The target is the archaeal 30S ribosomal protein S24e.

Target sequence: MSLVDSKLVENKLVGRREVIAKISFTKPITRDEAKQLIAAHLNVDPARVVVRKIVYRTGSRLVDVYANVYNRVEDVKVFEPLYILVRNKLAERPKK

Starting nanobody, numbered sequentially along the chain: QVQLQESGGGLVQAGGSLRLSCAASERIDSFLAMGWFRQGPGKEREFAAAIFLRVEVTYYADSVKGRFTISRDNDKNTVYLQMNSLKPDDTAVYYCAAVRRLGNRRFNDAEGYDYWGQGTQVTVSS

Predicted starting complex, target first:
Amino acid sequence: MSLVDSKLVENKLVGRREVIAKISFTKPITRDEAKQLIAAHLNVDPARVVVRKIVYRTGSRLVDVYANVYNRVEDVKVFEPLYILVRNKLAERPKK
Amino acid sequence: QVQLQESGGGLVQAGGSLRLSCAASERIDSFLAMGWFRQGPGKEREFAAAIFLRVEVTYYADSVKGRFTISRDNDKNTVYLQMNSLKPDDTAVYYCAAVRRLGNRRFNDAEGYDYWGQGTQVTVSS
């Protein structure tokens, strides 16, 4: 898999870049693989990257990955809801 | 304790090639990134190359791009720097570095790395 294209919009109010990455693939990609590839491409720690959604296109070997890339690691848990943090393995759901 | 050991340095004529090795005391796939930095005479330590180990993305300083190739062998816990078309300006002590979490740091800054080797001298004669 490789990153083919990306579009970035800076959100200075929150201190993050909002990214749509186009990734070519040969097998379905995991959320973690997408996170790692985006982080490596943007020269940041994966802990600063939150994958919001992964959208496959019918008849294409391209996927659109919607991600937030925070300026600081500590901002992730401030601005991302718990269910997104759990999907990205940045938090665990409480258990009883 | 993580240990990094460079080898493969030496004296080479301009236009020649060397391959540096950096052997780690543990699995390299436990690191986020490993890289090579170099410090020439009278200069500050500068970034040369890095590899992200989870997705095998590589980065190069402009001064070495096209001449140097970073690679890895997970089975040997080793990262390599293949240096081709060497120039006298490439003369430096080359340091291997590794990091597990960058936090807010950058992988192309020396401050982004937590573990360092002792360095290996590369000397390129004209």
């Amino acid at each position: 898999m490789s990153l083919v294209d990306s579009k970035l919009v800076e959100n200075k109010l929150v201190g993050r870049r909002e990214v749509i990455a186009k990734i070519s693939f040969t097998k379905p990609i995991t959320r973690d693989e997408a996170k790692q590839l985006i982080a490596a491409h943007l020269n940041v720690d994966p802990a600063r990257v939150v994958v919001r959604k992964i959208v496959y296109r019918t008849g294409s070997r391209l996927v659109d990955v919607y991600a937030n890339v925070y300026n600081r690691v500590e901002d992730v848990k401030v601005f991302e809801p718990l269910y997104i943090l759990v999907r990205n393995k940045l938090a665990e759901r409480p258990k009883k | 304790q993580v240990q990094l050991q460079e080898s493969g340095g030496g004296l080479v004529q301009a236009g020649g090639s060397l391959r540096l090795s950096c052997a780690a005391s543990e699995r390299i796939d436990s690191f986020l990134a490993m890289g090579w930095f170099r410090q020439g005479p009278g200069k500050e330590r500068e970034f040369a190359a890095a590899i992200f180990l989870r997705v095998e993305v590589t980065y190069y300083a402009d001064s070495v791009k096209g001449r140097f190739t970073i690679s890895r062998d997970n089975d040997k816990n080793t990262v390599y720097l293949q240096m081709n078309s060497l120039k006298p300006d490439d003369t430096a002590v080359y340091y291997c570095a590794a990091v597990r979490r960058l936090g807010n740091r950058r992988f192309n800054d020396a401050e982004g790395y937590d573990y360092w080797g002792q360095g290996t001298q590369v000397t390129v004669s004209s």

All structures and outcomes here are computed predictions, untested by experiment.

The first variant changes the binder's L to M at position 32 in CDR1 and F to A at position 107 in CDR3. The leucine rests on target P46, and the phenylalanine lies against target N43, bonding to it through its own backbone. The pair is flagged as probably tighter than the start and becomes the baseline. M32 reaches target D45 as well as P46, A107 keeps the backbone bond, and binder F52 and Y59 now meet target N43. Removing the ring may let them close in, though neither edit is tested alone.

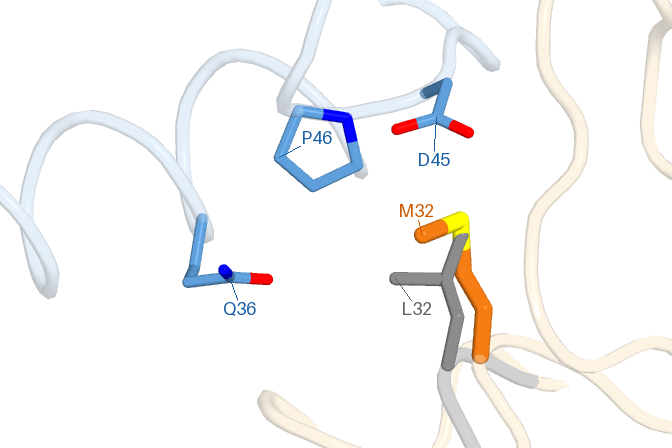
L to M at position 32 near target Q36, D45 and P46, with the old side chain gray, the new one orange and target residues blue. The close-ups each come from a single predicted structure, whose polar contacts are dashed; the text follows the consensus of the predictions, so the two can differ.

Next come G to D at position 103 and R to D at position 106, both in CDR3. The glycine backbone hydrogen-bonds to target D45, while the arginine grazes target N43. In our computational screen, these edits are predicted to weaken binding greatly. No reliable pose emerges, plausibly because the added carboxylates repel target D45.

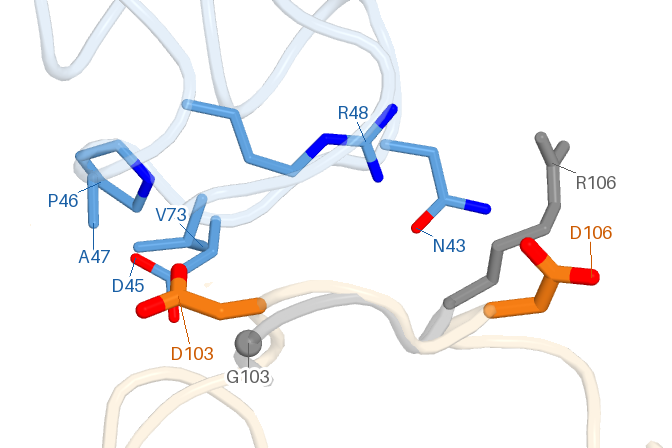
Aspartates at 103 and 106, overlaid on the baseline pose near target N43, D45 and R48.

G to L at position 103 is paired with N to Q at position 104, where the asparagine lies against target R72 and hydrogen-bonds to E74 and the V73 backbone. Relative to the baseline, this is predicted to be a poorer binder. L103 retains the backbone bond to target D45, but Q104 trades the asparagine's contacts for a bond to the target N71 backbone. Its extra methylene may carry the amide past its partners.

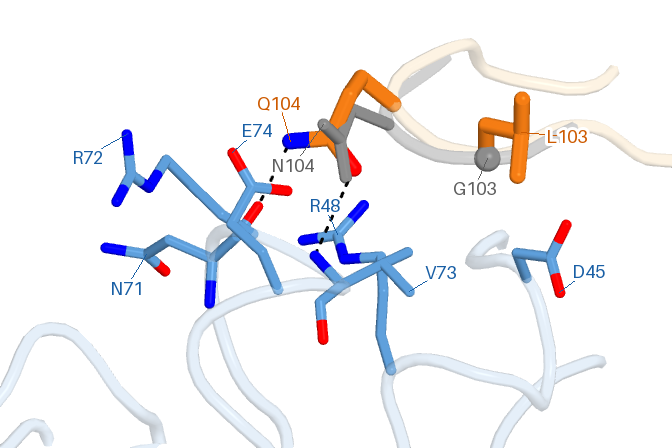
Leucine at 103 and glutamine at 104, with target D45 and N71 to E74.

Another variant combines M to F at position 32, V to Y at position 57 in CDR2, and R to Y at position 105. On the target, the methionine touches D45 and P46, the valine meets A40, and the arginine brushes N43 and R48. The set is flagged as probably much looser. Y57 adds contact with target L37 and H41, but F32 loses target D45, Y105 finds no lasting partner, and binder Y59 loses its bonds to the target H41 and N43 backbones. The ring at 57 may crowd Y59.

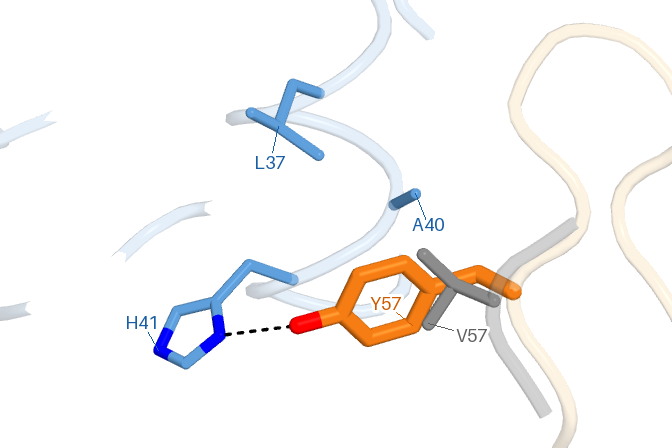
V to Y at position 57, with target L37, A40 and H41.

R to K at position 101, which skims target D45, accompanies N to S at position 104, the partner of target R72 to E74. The screen predicts far weaker binding. K101 behaves much like the arginine, whereas S104 only grazes target R48. Serine is probably too short to make the asparagine's bonds.

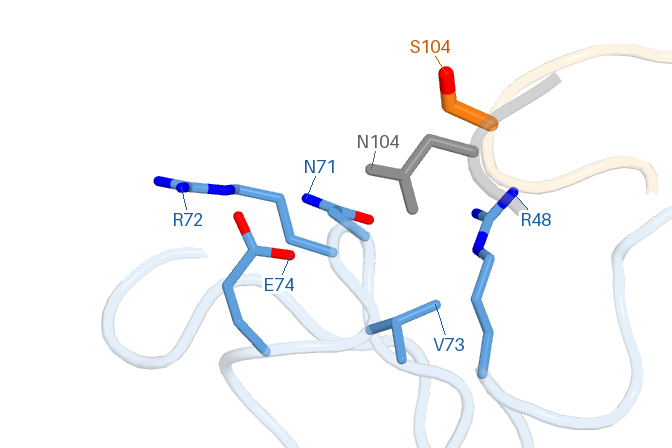
N to S at position 104, with target R48 and N71 to E74.

The next edits are F to R at position 52, Y to F at position 59 and L to G at position 102. F52 covers target A40 and N43, Y59 bonds to the target backbone at A40, H41 and N43, and L102 holds target D45. The result is predicted to be a far poorer binder than the baseline. It has no dependable pose, perhaps because a bonding hydroxyl and nonpolar packing vanish together.

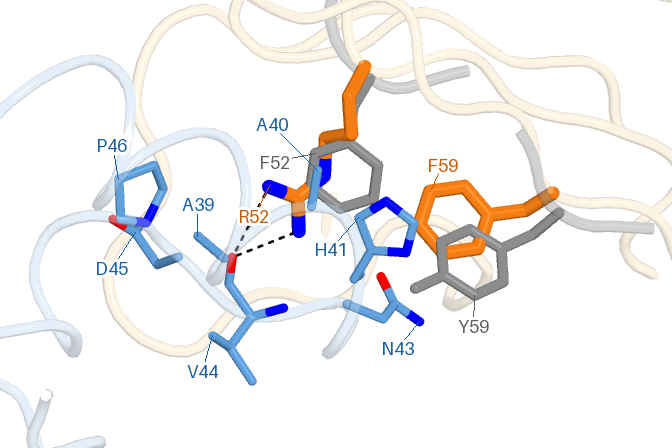
Arginine at 52 and phenylalanine at 59, with target A40, H41 and N43.

F to T at position 52, over target A40 and N43, comes with R to S at position 106, at the edge of target N43. This variant is flagged as probably much looser. It cannot be placed with confidence, and the smaller side chains may leave that patch uncovered.

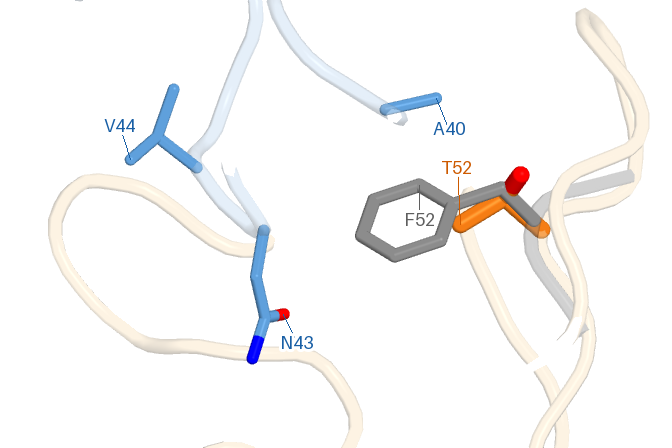
F to T at position 52, overlaid on the baseline pose near target A40, N43 and V44.

E to D at position 56 shortens a CDR2 side chain with no stable target contact. In the screen, it is predicted to weaken binding sharply. The pose shifts, and packing is lost between binder R54 and target Q36 and between binder L102 and target D45. The contacts do not explain the shift.

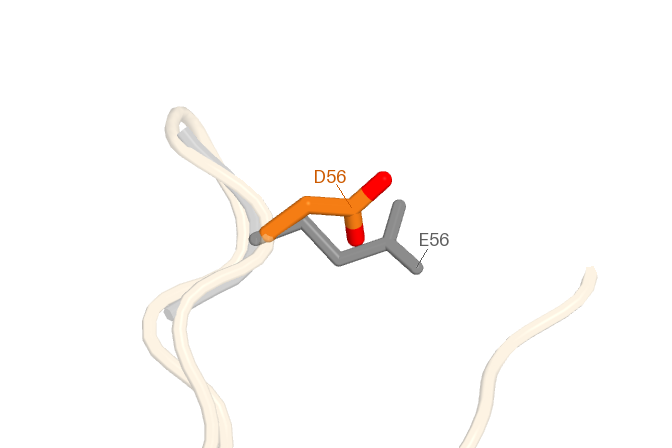
E to D at position 56, with the old binder overlaid on the new pose.

R to Y at position 105, lightly touching target N43 and R48, is joined by A to F at position 107, whose backbone bonds to target N43. Relative to the baseline, a far poorer binder is predicted. No convincing pose forms, and the added rings may crowd CDR3.

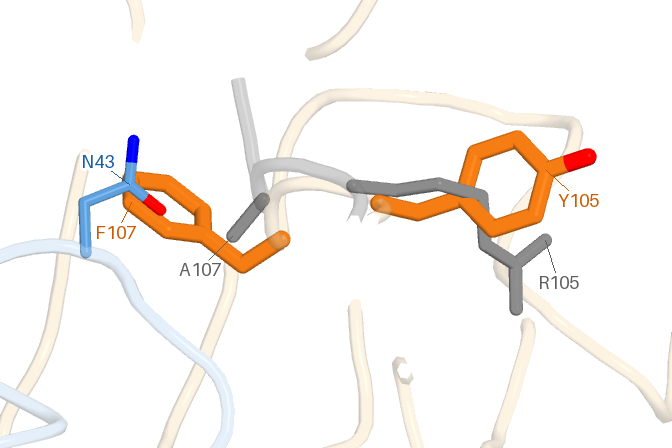
Tyrosine at 105 and phenylalanine at 107, with target N43.

Y to F at position 59, G to S at position 103 and N to P at position 104 all replace hydrogen-bonding residues, whose target partners include A40, D45 and E74 respectively. The combination is flagged as probably far looser. Its pose is uncertain, but losing the hydroxyl and amide is a likely cost, and proline may also distort the loop.

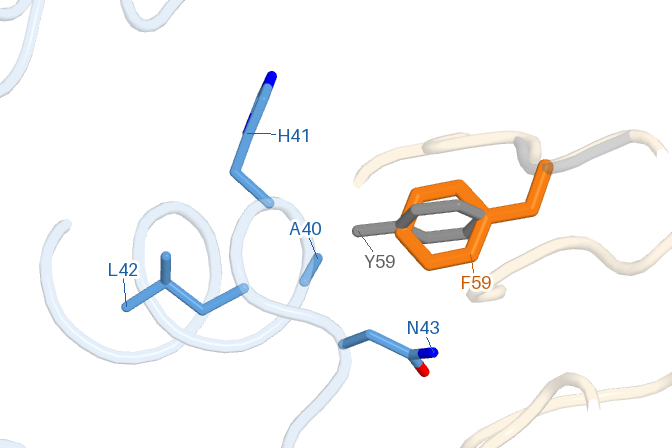
Y to F at position 59, overlaid on the baseline pose near target A40 to N43.

Y to R at position 59, beside target A40, H41 and N43, is tried with L to F at position 102, against target D45. The screen predicts much weaker binding. With no trustworthy pose, a mismatch of shape or charge is only a guess.

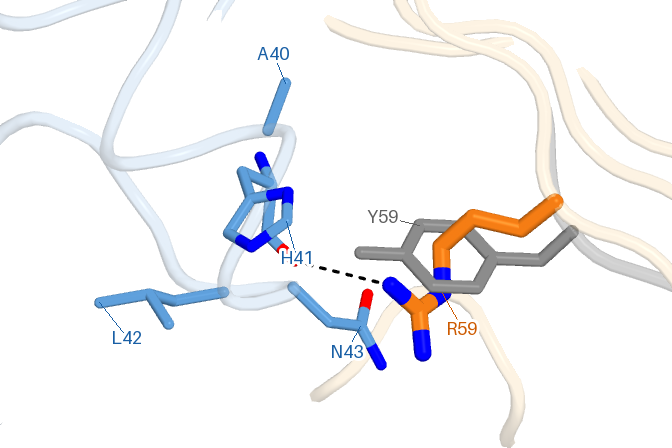
Y to R at position 59, with target A40 to N43.

G to T at position 103 alone alters the residue whose backbone bonds to target D45. It is predicted to make a far poorer binder than the baseline. No pose is well supported, suggesting that a branched side chain lacks room or disfavors the backbone shape that glycine allows.

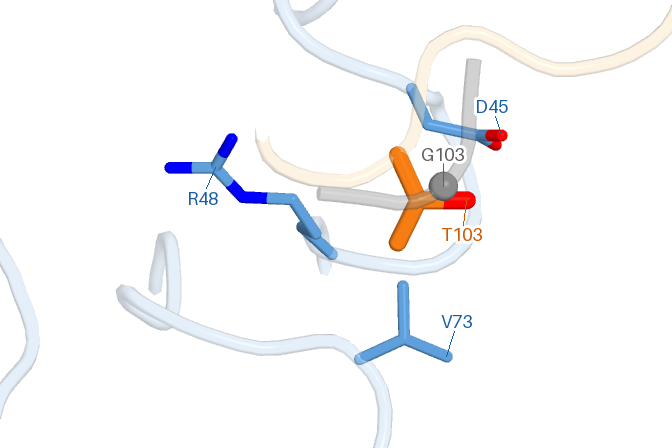
G to T at position 103, overlaid on the baseline pose near target D45, R48 and V73.

A to V at position 33, E to D at position 56 and A to P at position 110 replace residues with no lasting target contact. The set is flagged as probably tighter and becomes the baseline. The new residues also stay off the target, but binder R101 gains a salt bridge to target D45. Valine or proline may steady the loops. Since D56 fares badly alone, its effect may depend on context or be outweighed here.

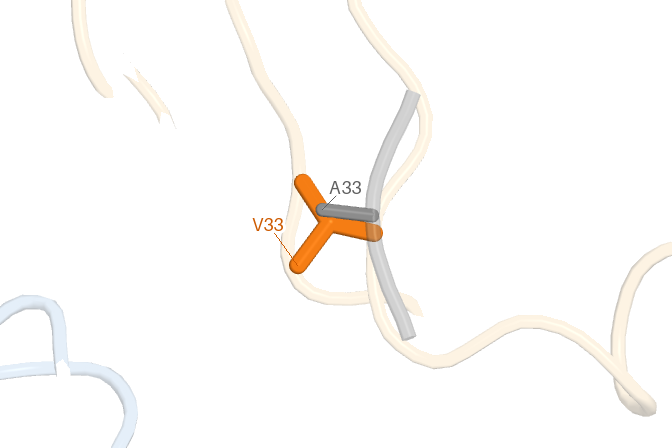
A to V at position 33, with no target residue near enough to draw.

D to A at position 114 removes a CDR3 charge that has no steady target partner. In the screen, it is predicted to strengthen binding, and it is carried forward. A114 remains clear of the target, while binder R106 settles against target N43. An indirect effect on loop shape or overall charge is plausible.

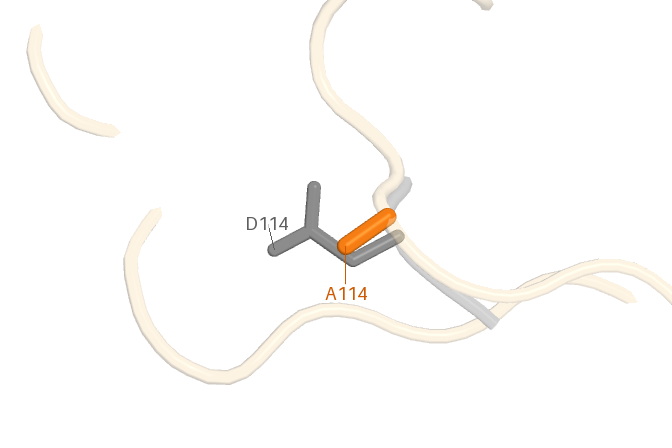
D to A at position 114, with no target residue near enough to draw.

F to M at position 52 and R to K at position 106 both alter contacts with target N43, and the phenylalanine also covers target A40. Relative to the baseline, this is predicted to be a much poorer binder. It adopts a different pose, with M52 on target E33 and Q36 and K106 on target D45 and P46. Keeping hydrophobicity and charge apparently does not make up for changing shape.

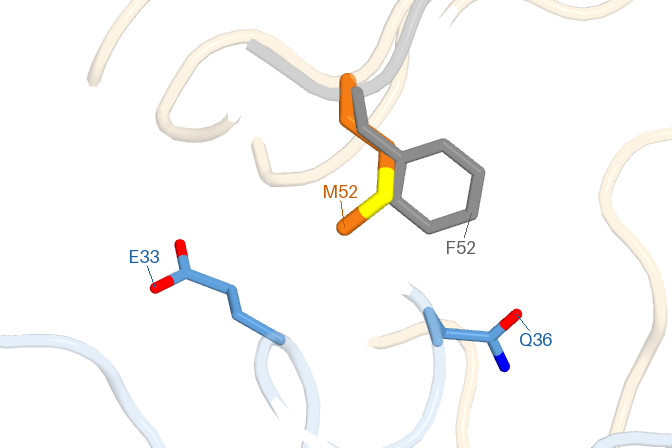
F to M at position 52 near target E33 and Q36, with the old binder overlaid on the new pose.

Y to N at position 59 is paired with N to M at position 108. The tyrosine bonds to the target backbone at A40, H41 and N43, and the asparagine bonds to target N43. The pair is flagged as probably tighter and becomes the baseline. N59 keeps the bond to target A40 and bonds to the N43 side chain, against which M108 also rests. Binder A107 now pairs backbone to backbone with target N43, and binder L102 reaches target V44, although R106 loses its packing. The smaller residue at 59 may permit a closer fit.

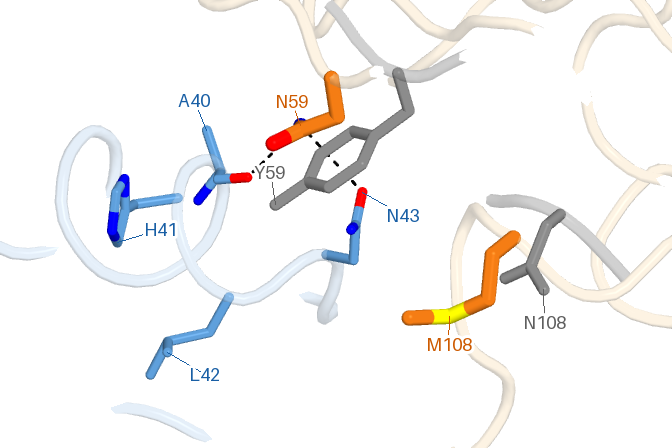
Asparagine at 59 and methionine at 108, with target A40 to N43.

R to H at position 101 comes with G to V at position 103. The arginine now only brushes target D45, while the glycine backbone still bonds to it. The screen predicts greatly weakened binding. No reliable pose remains, as with the similarly branched threonine, though histidine may contribute.

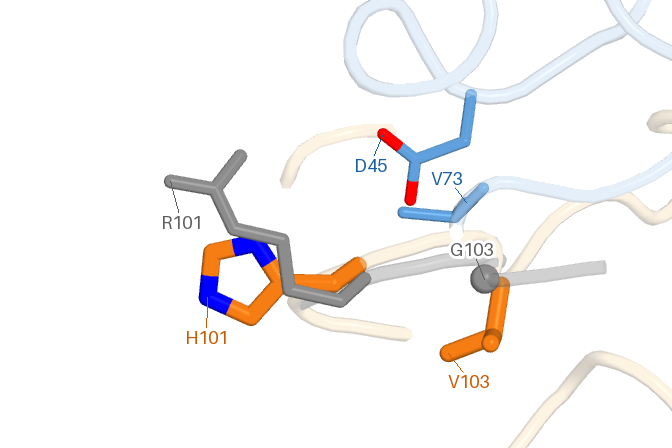
Histidine at 101 and valine at 103, overlaid on the baseline pose near target D45 and V73.

N to Y at position 59 replaces the amide that bonds to target A40 and N43, leaving binder M108 in place. Relative to the baseline, a far poorer binder is predicted. Tyrosine regains its bonds to the target backbone, but L102 leaves target V44, and A107 gives up its packing and backbone pairing with target N43 for its earlier bond. Alongside M108, the compact asparagine seems to let CDR3 seat better.

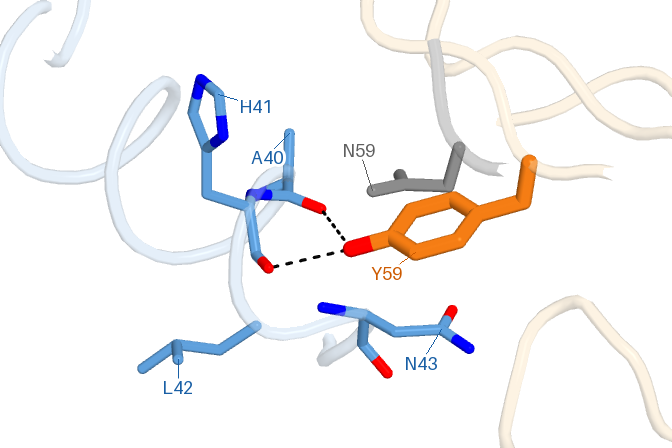
N to Y at position 59, with target A40 to N43.

The best design carries M32, V33, D56, N59, A107, M108, P110 and A114. It is predicted to bind far better than the start, with a confidently modelled interface.

Final sequence: QVQLQESGGGLVQAGGSLRLSCAASERIDSFMVMGWFRQGPGKEREFAAAIFLRVDVTNYADSVKGRFTISRDNDKNTVYLQMNSLKPDDTAVYYCAAVRRLGNRRAMDPEGYAYWGQGTQVTVSS

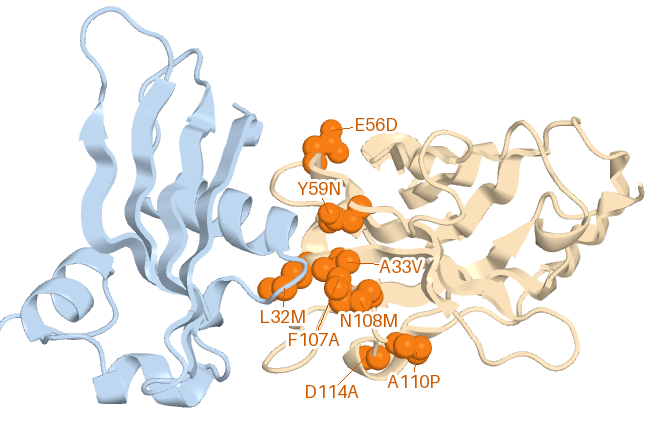
The final complex, with the target pale blue, the binder pale orange and side chains that differ from the start as orange spheres.

The predictions favor a binder that fits closely around target N43, using an aromatic F52, a short amide at 59, a small residue at 107 and a flexible nonpolar M108. Along target V44 to P46, they favor nonpolar packing from binder M32 and L102, with backbone bonds from L102 and G103 to target D45. Binder N104 appears to have the right reach for target R72 to E74. On the other flank, binder V55 and V57 cover the target helix from Q36 to H41, and binder R54 forms a salt bridge with target D32.

The predictions disfavor any tested side chain at 103, even in an edit made alone. Variants that replace F52 or N104, or put rings at 57 or 105, also fare worse, although those edits always come with others. Positions outside the interface, such as 56 and 114, can matter too, so each is best judged in the context of the whole binder.